# A minibinder against an anti-sigma F factor antagonist

The binder covers a mostly helical surface of the anti-sigma F factor antagonist from Clostridia. Leucines, isoleucines, glycines and serines make up much of this surface, and several arginines add positive charge.

Target sequence: MSFIFNSKNRTLLVKITGELDLVTAKEFRERLDKAIDEMFTKNLFLDLTRVSFIDSSGLGVILGRYRKIQEKRGIMIIYGMNTNIKRILELSGILSIIPAFNSENEAWTYLERKSLKEA

Starting design, a 72-residue helical minibinder: MTEDEEIRAETQILQDGLLRFLLASVPYLSPERAGASARRFRDEQPDYGFTPEQLETFEAIMALLEARAAEQ

Structure prediction before any mutation:
Amino acid sequence: MSFIFNSKNRTLLVKITGELDLVTAKEFRERLDKAIDEMFTKNLFLDLTRVSFIDSSGLGVILGRYRKIQEKRGIMIIYGMNTNIKRILELSGILSIIPAFNSENEAWTYLERKSLKEA
Amino acid sequence: MTEDEEIRAETQILQDGLLRFLLASVPYLSPERAGASARRFRDEQPDYGFTPEQLETFEAIMALLEARAAEQ
Repeated sequence: MSFIFNSKNRTLLVKITGELDLVTAKEFRERLDKAIDEMFTKNLFLDLTRVSFIDSSGLGVILGRYRKIQEKRGIMIIYGMNTNIKRILELSGILSIIPAFNSENEAWTYLERKSLKEA
Repeated sequence: MTEDEEIRAETQILQDGLLRFLLASVPYLSPERAGASARRFRDEQPDYGFTPEQLETFEAIMALLEARAAEQ
């Protein structure tokens, strides 16, 4: 399991490869929190294109980061889900709450429109 | 409904979803993974922001995980 972090315009982009589960979730949470703090992150994009599985531990990390971003009045966005991941996130309620798209470009378009309305 | 009320309602949906998935996972976890899971979720529980009612449910699920962990 690996992570790639990129920051642009106070938005942290996280590309995840592998499984988000009990084994990997602690390191993911710790590195993500460090990056959010160090980059003064407001918005968070999770790129799930290469994610193969998520369990309850992974869902916990997503919930905790959702709350952290909401406290900053930022936006959390997900994109790139495969069919299995989409089912998991639907059943957990995440797709009812967190905006989800097929691509990074769609996520940026959504963020730009949301930011203009807030200005 | 105010923006803050909407955020609280949305957060509760995610919190309930986490609890459902955690409860559903209990019979499929090995004893070792159940024990590790209980420790992890107890350590991270403040991050989740559960209401008092949700905390009761959370603790009941933790007890199920601990019972699973005690199976050999």

All structures here are models, and every outcome is computed from them rather than measured. Each round makes a mutation in the binder and compares it with the reference, the best design so far.

## Round 1: S25H

Binder Ser25, in helix 1, only grazes target Ser56. With histidine there, predicted binding is unchanged, and the reference stays. His25 finds no lasting contact, which suggests that this position contributes little.

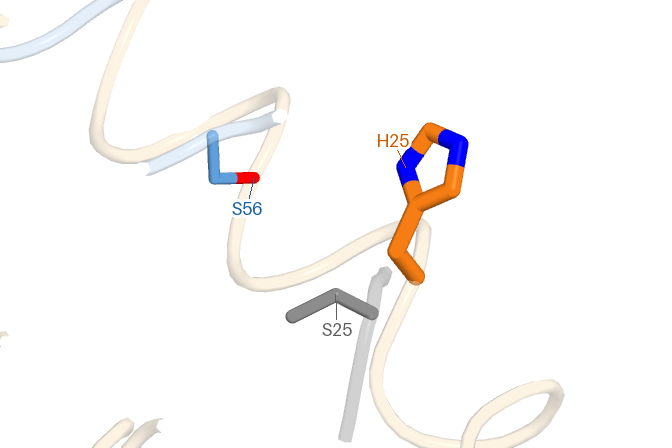
S25H beside target Ser56, with the old side chain gray, the new one orange and target residues blue. The close-ups each come from a single predicted structure, whose polar contacts are dashed; the description keeps to bonds found in a majority of the models.

## Round 2: Y48V

Binder Tyr48, in helix 2, lies against target Gly60 and Leu63. The valine variant comes out far behind in the prediction and is dropped. It cannot be placed reliably on the target, so its contacts are unknown. A short, branched side chain probably cannot cover the flat surface that glycine leaves open.

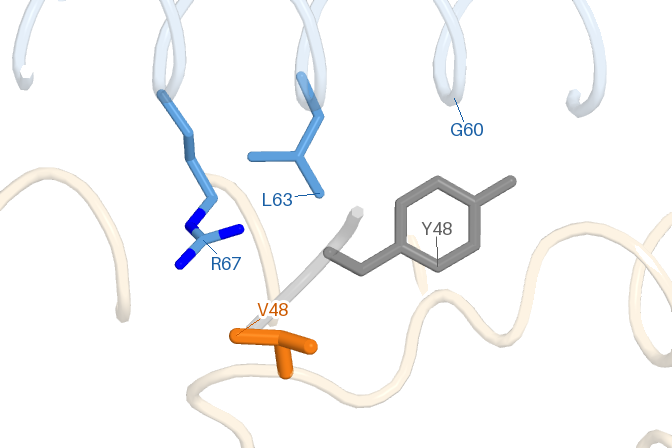
Y48V laid onto the earlier design's pose, with target Gly60, Leu63 and Arg67.

## Round 3: R40Q

In helix 2, binder Arg40 touches target Leu22 and Lys26 and hydrogen-bonds to that leucine's backbone. Computed binding goes up with glutamine, and this variant becomes the reference. Gln40 still touches target Leu22 and forms a hydrogen bond with target Ser57. The benefit may come from that bond, from removing a positive charge beside the lysine, or both.

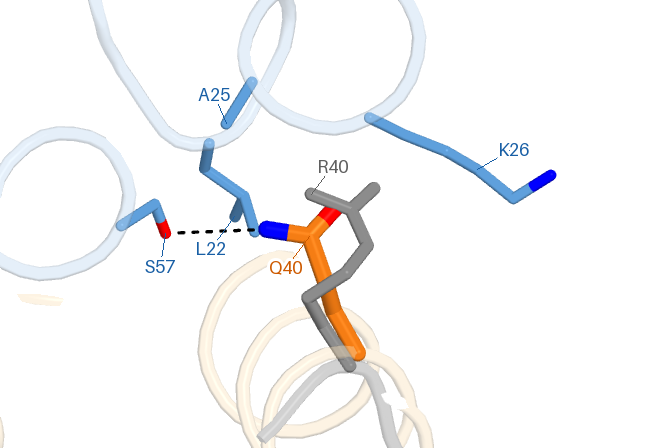
R40Q with target Leu22, Ala25, Lys26 and Ser57.

## Round 4: D47E

Binder Asp47, in helix 2, forms a salt bridge with target Arg65, and its backbone hydrogen-bonds to target Arg67. Glutamate performs about equally in silico and is not kept. Glu47 retains both contacts and adds a salt bridge to target Arg29, but it also approaches target Asp33, whose like charge may cancel the gain.

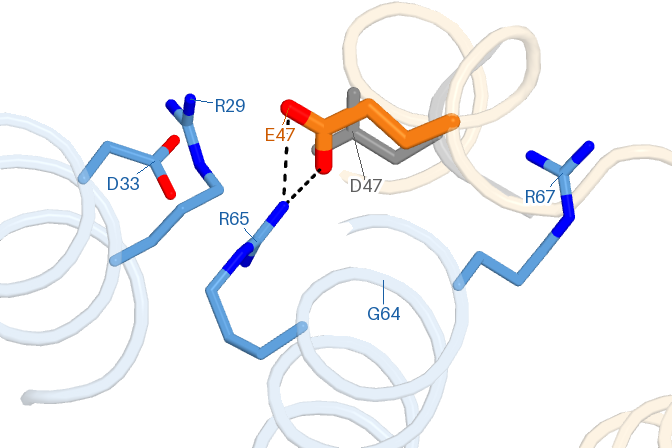
D47E with target Arg29, Asp33, Arg65 and Arg67.

## Round 5: E10L

Binder Glu10, in helix 1, hydrogen-bonds to target Tyr66 and rests against target Ile97. The leucine variant is predicted to bind more weakly and is set aside. Leu10 keeps the isoleucine contact but loses the hydrogen bond. Either that loss or leucine's branched shape could be responsible.

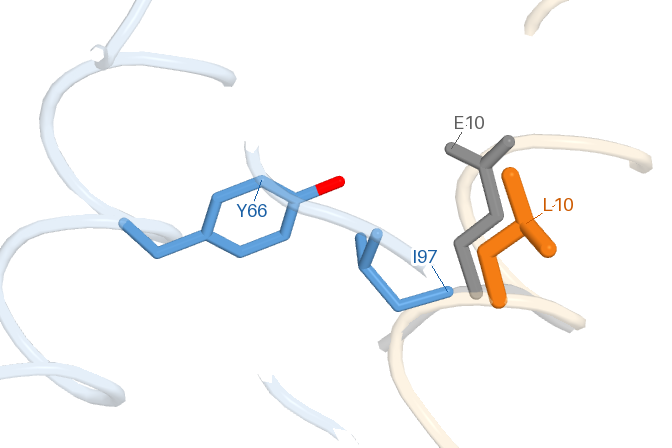
E10L with target Tyr66 and Ile97.

## Round 6: G49Y

Binder Gly49 sits in the loop after helix 2, just brushing target Arg67. Tyrosine sharply reduces predicted binding, so glycine stays. Tyr49 lies against the arginine, while binder Arg20 and Phe21 lose their contacts with target Leu91, and Phe21 also leaves target Ser92. Bulk in this loop may shift how the whole binder sits.

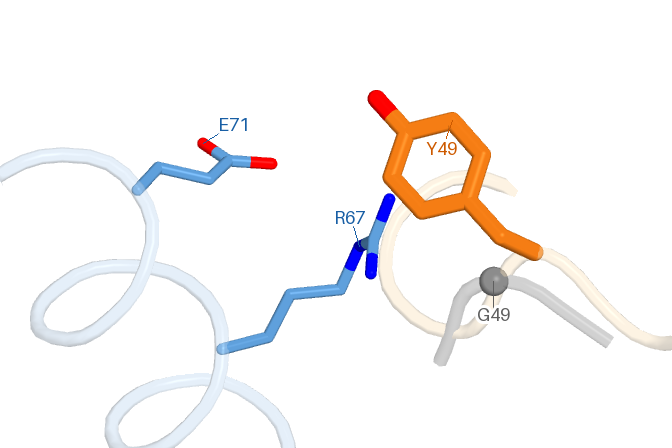
G49Y with target Arg67 and Glu71.

## Round 7: L55A

Binder Leu55, in helix 3, has no persistent contact with the target. Alanine comes out level in the prediction, leaving the reference as it is. Ala55 is also out of contact, which probably explains the tolerance. A salt bridge appears between binder Asp43 and target Arg29 without evident benefit.

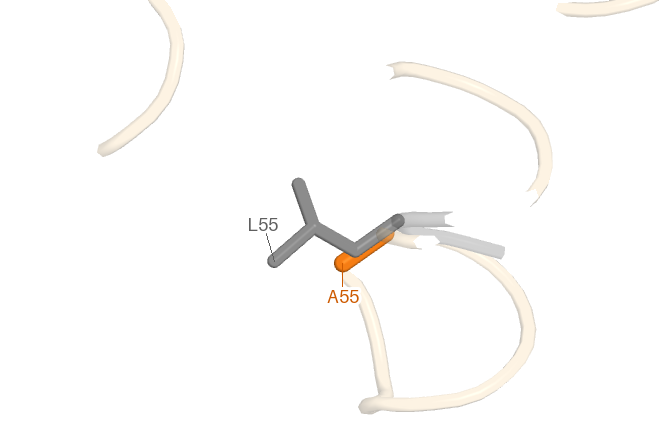
L55A, with no target residue near enough to be drawn.

## Round 8: E10M

Methionine replaces binder Glu10, the partner of target Tyr66 and Ile97. Computed binding holds steady, and the mutation is not carried forward. Like leucine, Met10 touches the isoleucine and lacks the hydrogen bond. Losing that bond therefore seems insufficient to explain round 5, and a flexible, unbranched chain may simply fit better than a branched one.

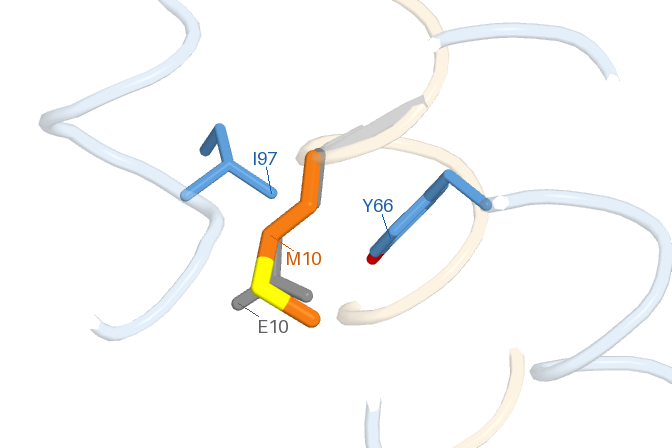
E10M with target Tyr66 and Ile97.

## Round 9: Q15M

Binder Gln15, in helix 1, leans on target Leu63. Predicted binding is essentially unchanged with methionine, so glutamine remains. Met15 meets the same leucine, while hydrogen bonds elsewhere are both gained and lost. The contact appears to need the length of the side chain more than its amide.

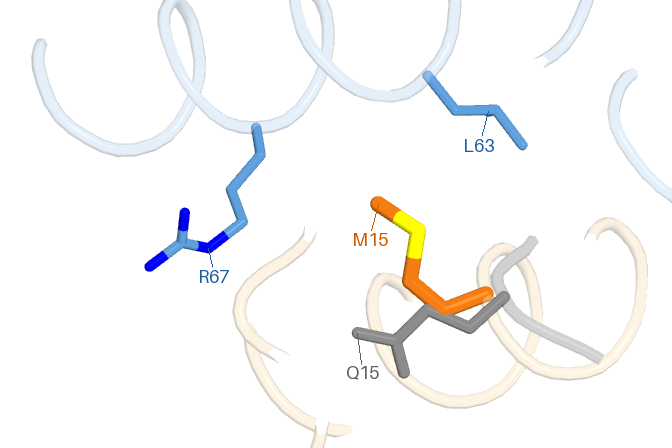
Q15M with target Leu63 and Arg67.

## Round 10: F41T

Binder Phe41, in helix 2, covers target Ser56 and Ser57. The threonine variant roughly ties the reference in silico and is not adopted. Thr41 makes no stable target contact, and binder Gln40 loses its bond to target Ser57. The ring may gain little from these polar residues, or a new contact between binder Leu18 and target Ser56 may compensate.

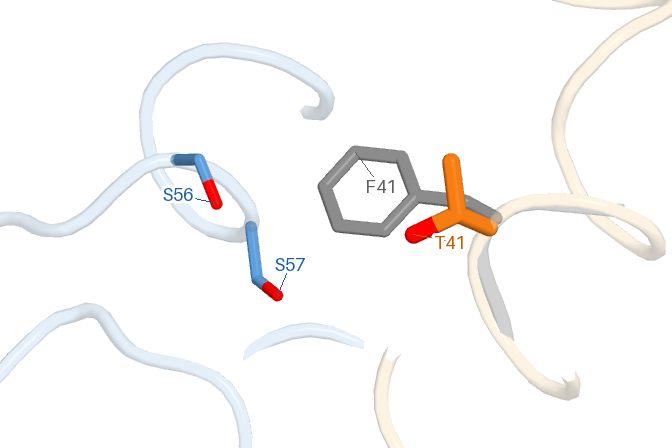
F41T with target Ser56 and Ser57.

## Round 11: E44N

Binder Glu44, in helix 2, lies along target Arg29 and forms a salt bridge with it. Asparagine comes out ahead in the prediction and joins R40Q in the reference. Asn44 still touches the arginine, without the salt bridge, and binder Gln40 gains a hydrogen bond to the backbone of target Leu22. The shorter, neutral residue may let its neighbor settle more favorably.

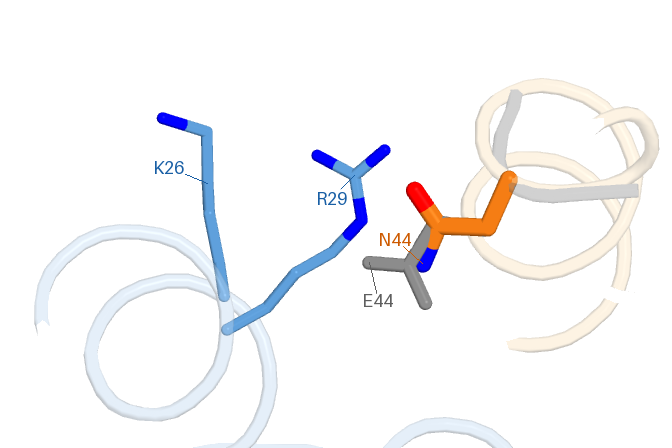
E44N with target Lys26 and Arg29.

## Round 12: A36V

Binder Ala36, in helix 2, makes only glancing contact with target Leu22. Valine leaves computed binding about where it was and is not retained. Val36 now presses against that leucine, but binder Gln40 loses its own packing there and its bond to target Ser57, apparently an even trade.

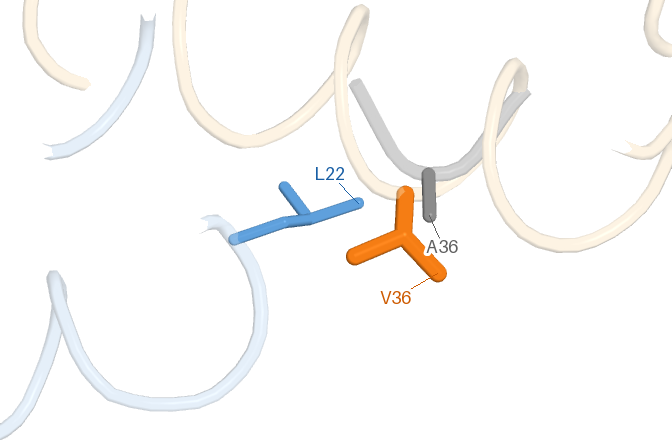
A36V with target Leu22.

## Round 13: L18Y

Binder Leu18, in helix 1, nestles against target Leu59, Gly60 and Leu63. The tyrosine variant underperforms in silico and is discarded. Tyr18 keeps those partners, reaches target Ser56 and hydrogen-bonds to its backbone. However, binder Arg20, Leu22 and Arg33 all lose contacts, suggesting that the larger ring displaces other parts of the interface.

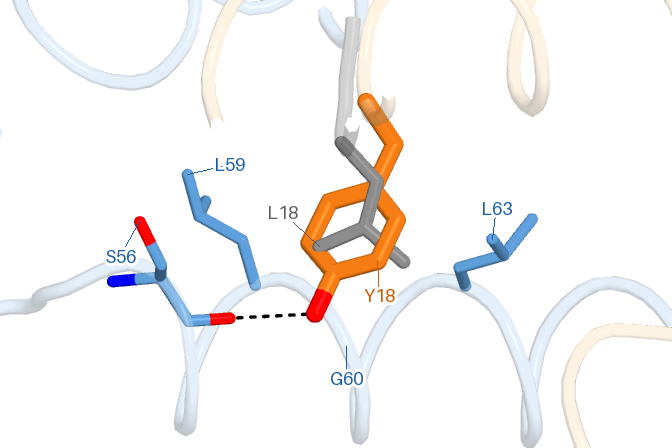
L18Y with target Ser56, Leu59, Gly60 and Leu63.

## Round 14: G49W

Tryptophan replaces binder Gly49, the loop residue that skims target Arg67. Computed binding goes down steeply, and the reference stands. Trp49 contacts the arginine, but binder Thr11 and the backbone of binder Asp47 lose their hold on it. As with tyrosine, the ring may crowd the interface, or the loop may need a backbone shape that favors glycine.

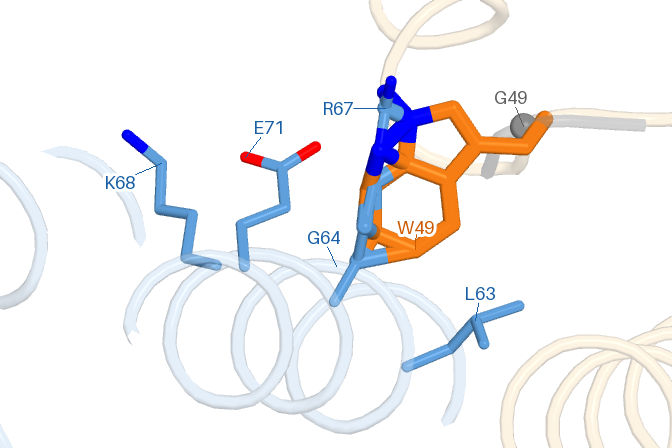
G49W with target Leu63, Gly64, Arg67, Lys68 and Glu71.

## Round 15: Y48L

Leucine takes the place of binder Tyr48 over target Gly60 and Leu63. Predicted binding is reduced, so tyrosine stays. Leu48 touches both residues, but some contacts elsewhere disappear, including the salt bridge from binder Asp47 to target Arg29. Leucine reaches farther than valine, yet probably covers this patch less well than a flat ring.

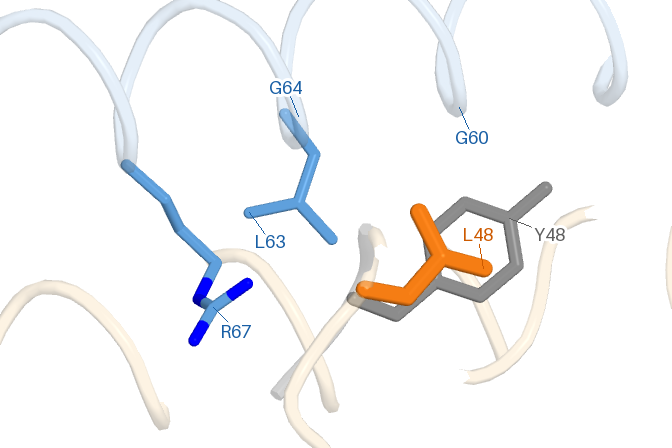
Y48L with target Gly60, Leu63, Gly64 and Arg67.

## Round 16: E10R

In the current reference, binder Glu10 touches only target Ile97. Reversing its charge with arginine makes no clear difference to predicted binding, and glutamate is kept. Arg10 holds that contact and hydrogen-bonds to target Tyr66. Across the variants here, a long, flexible chain seems to matter more than charge or hydrogen bonding.

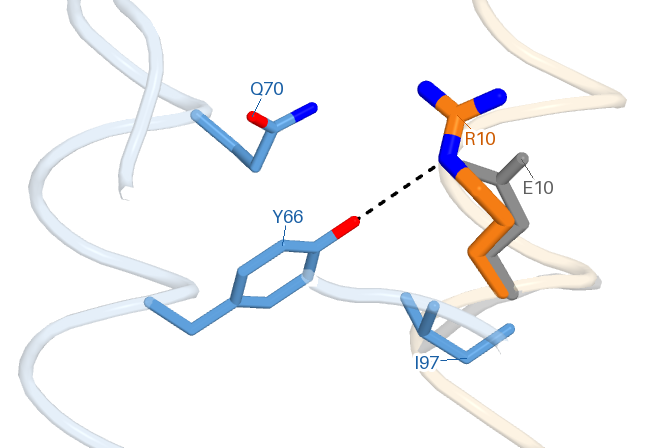
E10R with target Tyr66, Gln70 and Ile97.

## Round 17: Y48F

This mutation removes the hydroxyl from binder Tyr48, whose ring meets target Gly60 and Leu63. The variant is predicted to bind about as tightly as the reference, which stays. Phe48 preserves both contacts. Together with the valine and leucine results, this points to the aromatic ring as the useful feature.

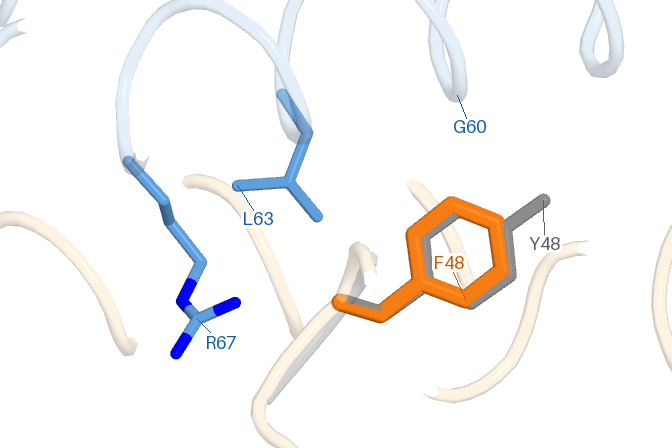
Y48F with target Gly60, Leu63 and Arg67.

## The final design: R40Q and E44N

The best design is the round 11 variant, carrying R40Q and E44N. It comes out far ahead of the start in the prediction, and its interface is modelled with confidence.

Final sequence: MTEDEEIRAETQILQDGLLRFLLASVPYLSPERAGASARQFRDNQPDYGFTPEQLETFEAIMALLEARAAEQ

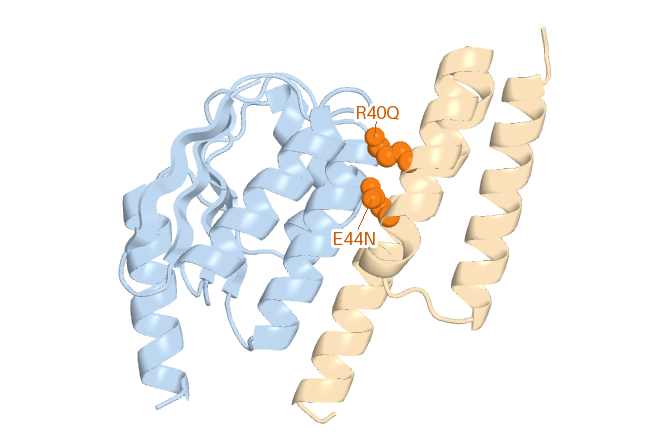
The final complex, with the target pale blue, the binder pale orange and the side chains that differ from the start as orange spheres.

## What this target wants from a binder

The predictions favor a hydrophobic face on helix 1. Binder Leu14 meets target Leu63, Tyr66, Ile94, Ile97 and Ile98, while binder Phe21 meets target Leu59, Ile88, Leu91 and Ser92. Neither is mutated here, so their importance is inferred from contacts alone. Between them, binder position 18 favors leucine over tyrosine. Binder position 10 accepts glutamate, methionine or arginine, all long and flexible.

On helix 2, the predictions favor an aromatic ring at binder position 48, over target Gly60 and Leu63, followed by glycine in the loop. They also favor neutral amides at binder positions 40 and 44, facing target Leu22, Ser57 and Arg29, even at the cost of a salt bridge. Either acidic residue at binder position 47 pairs with the nearby target arginines. Binder positions 15, 25, 36, 41 and 55 tolerate the substitutions tried.

The changes to avoid are large rings at binder position 49, valine or leucine at 48, tyrosine at 18 and leucine at 10. In these models, an added local contact often comes with losses elsewhere, so each mutation is best judged across the whole interface.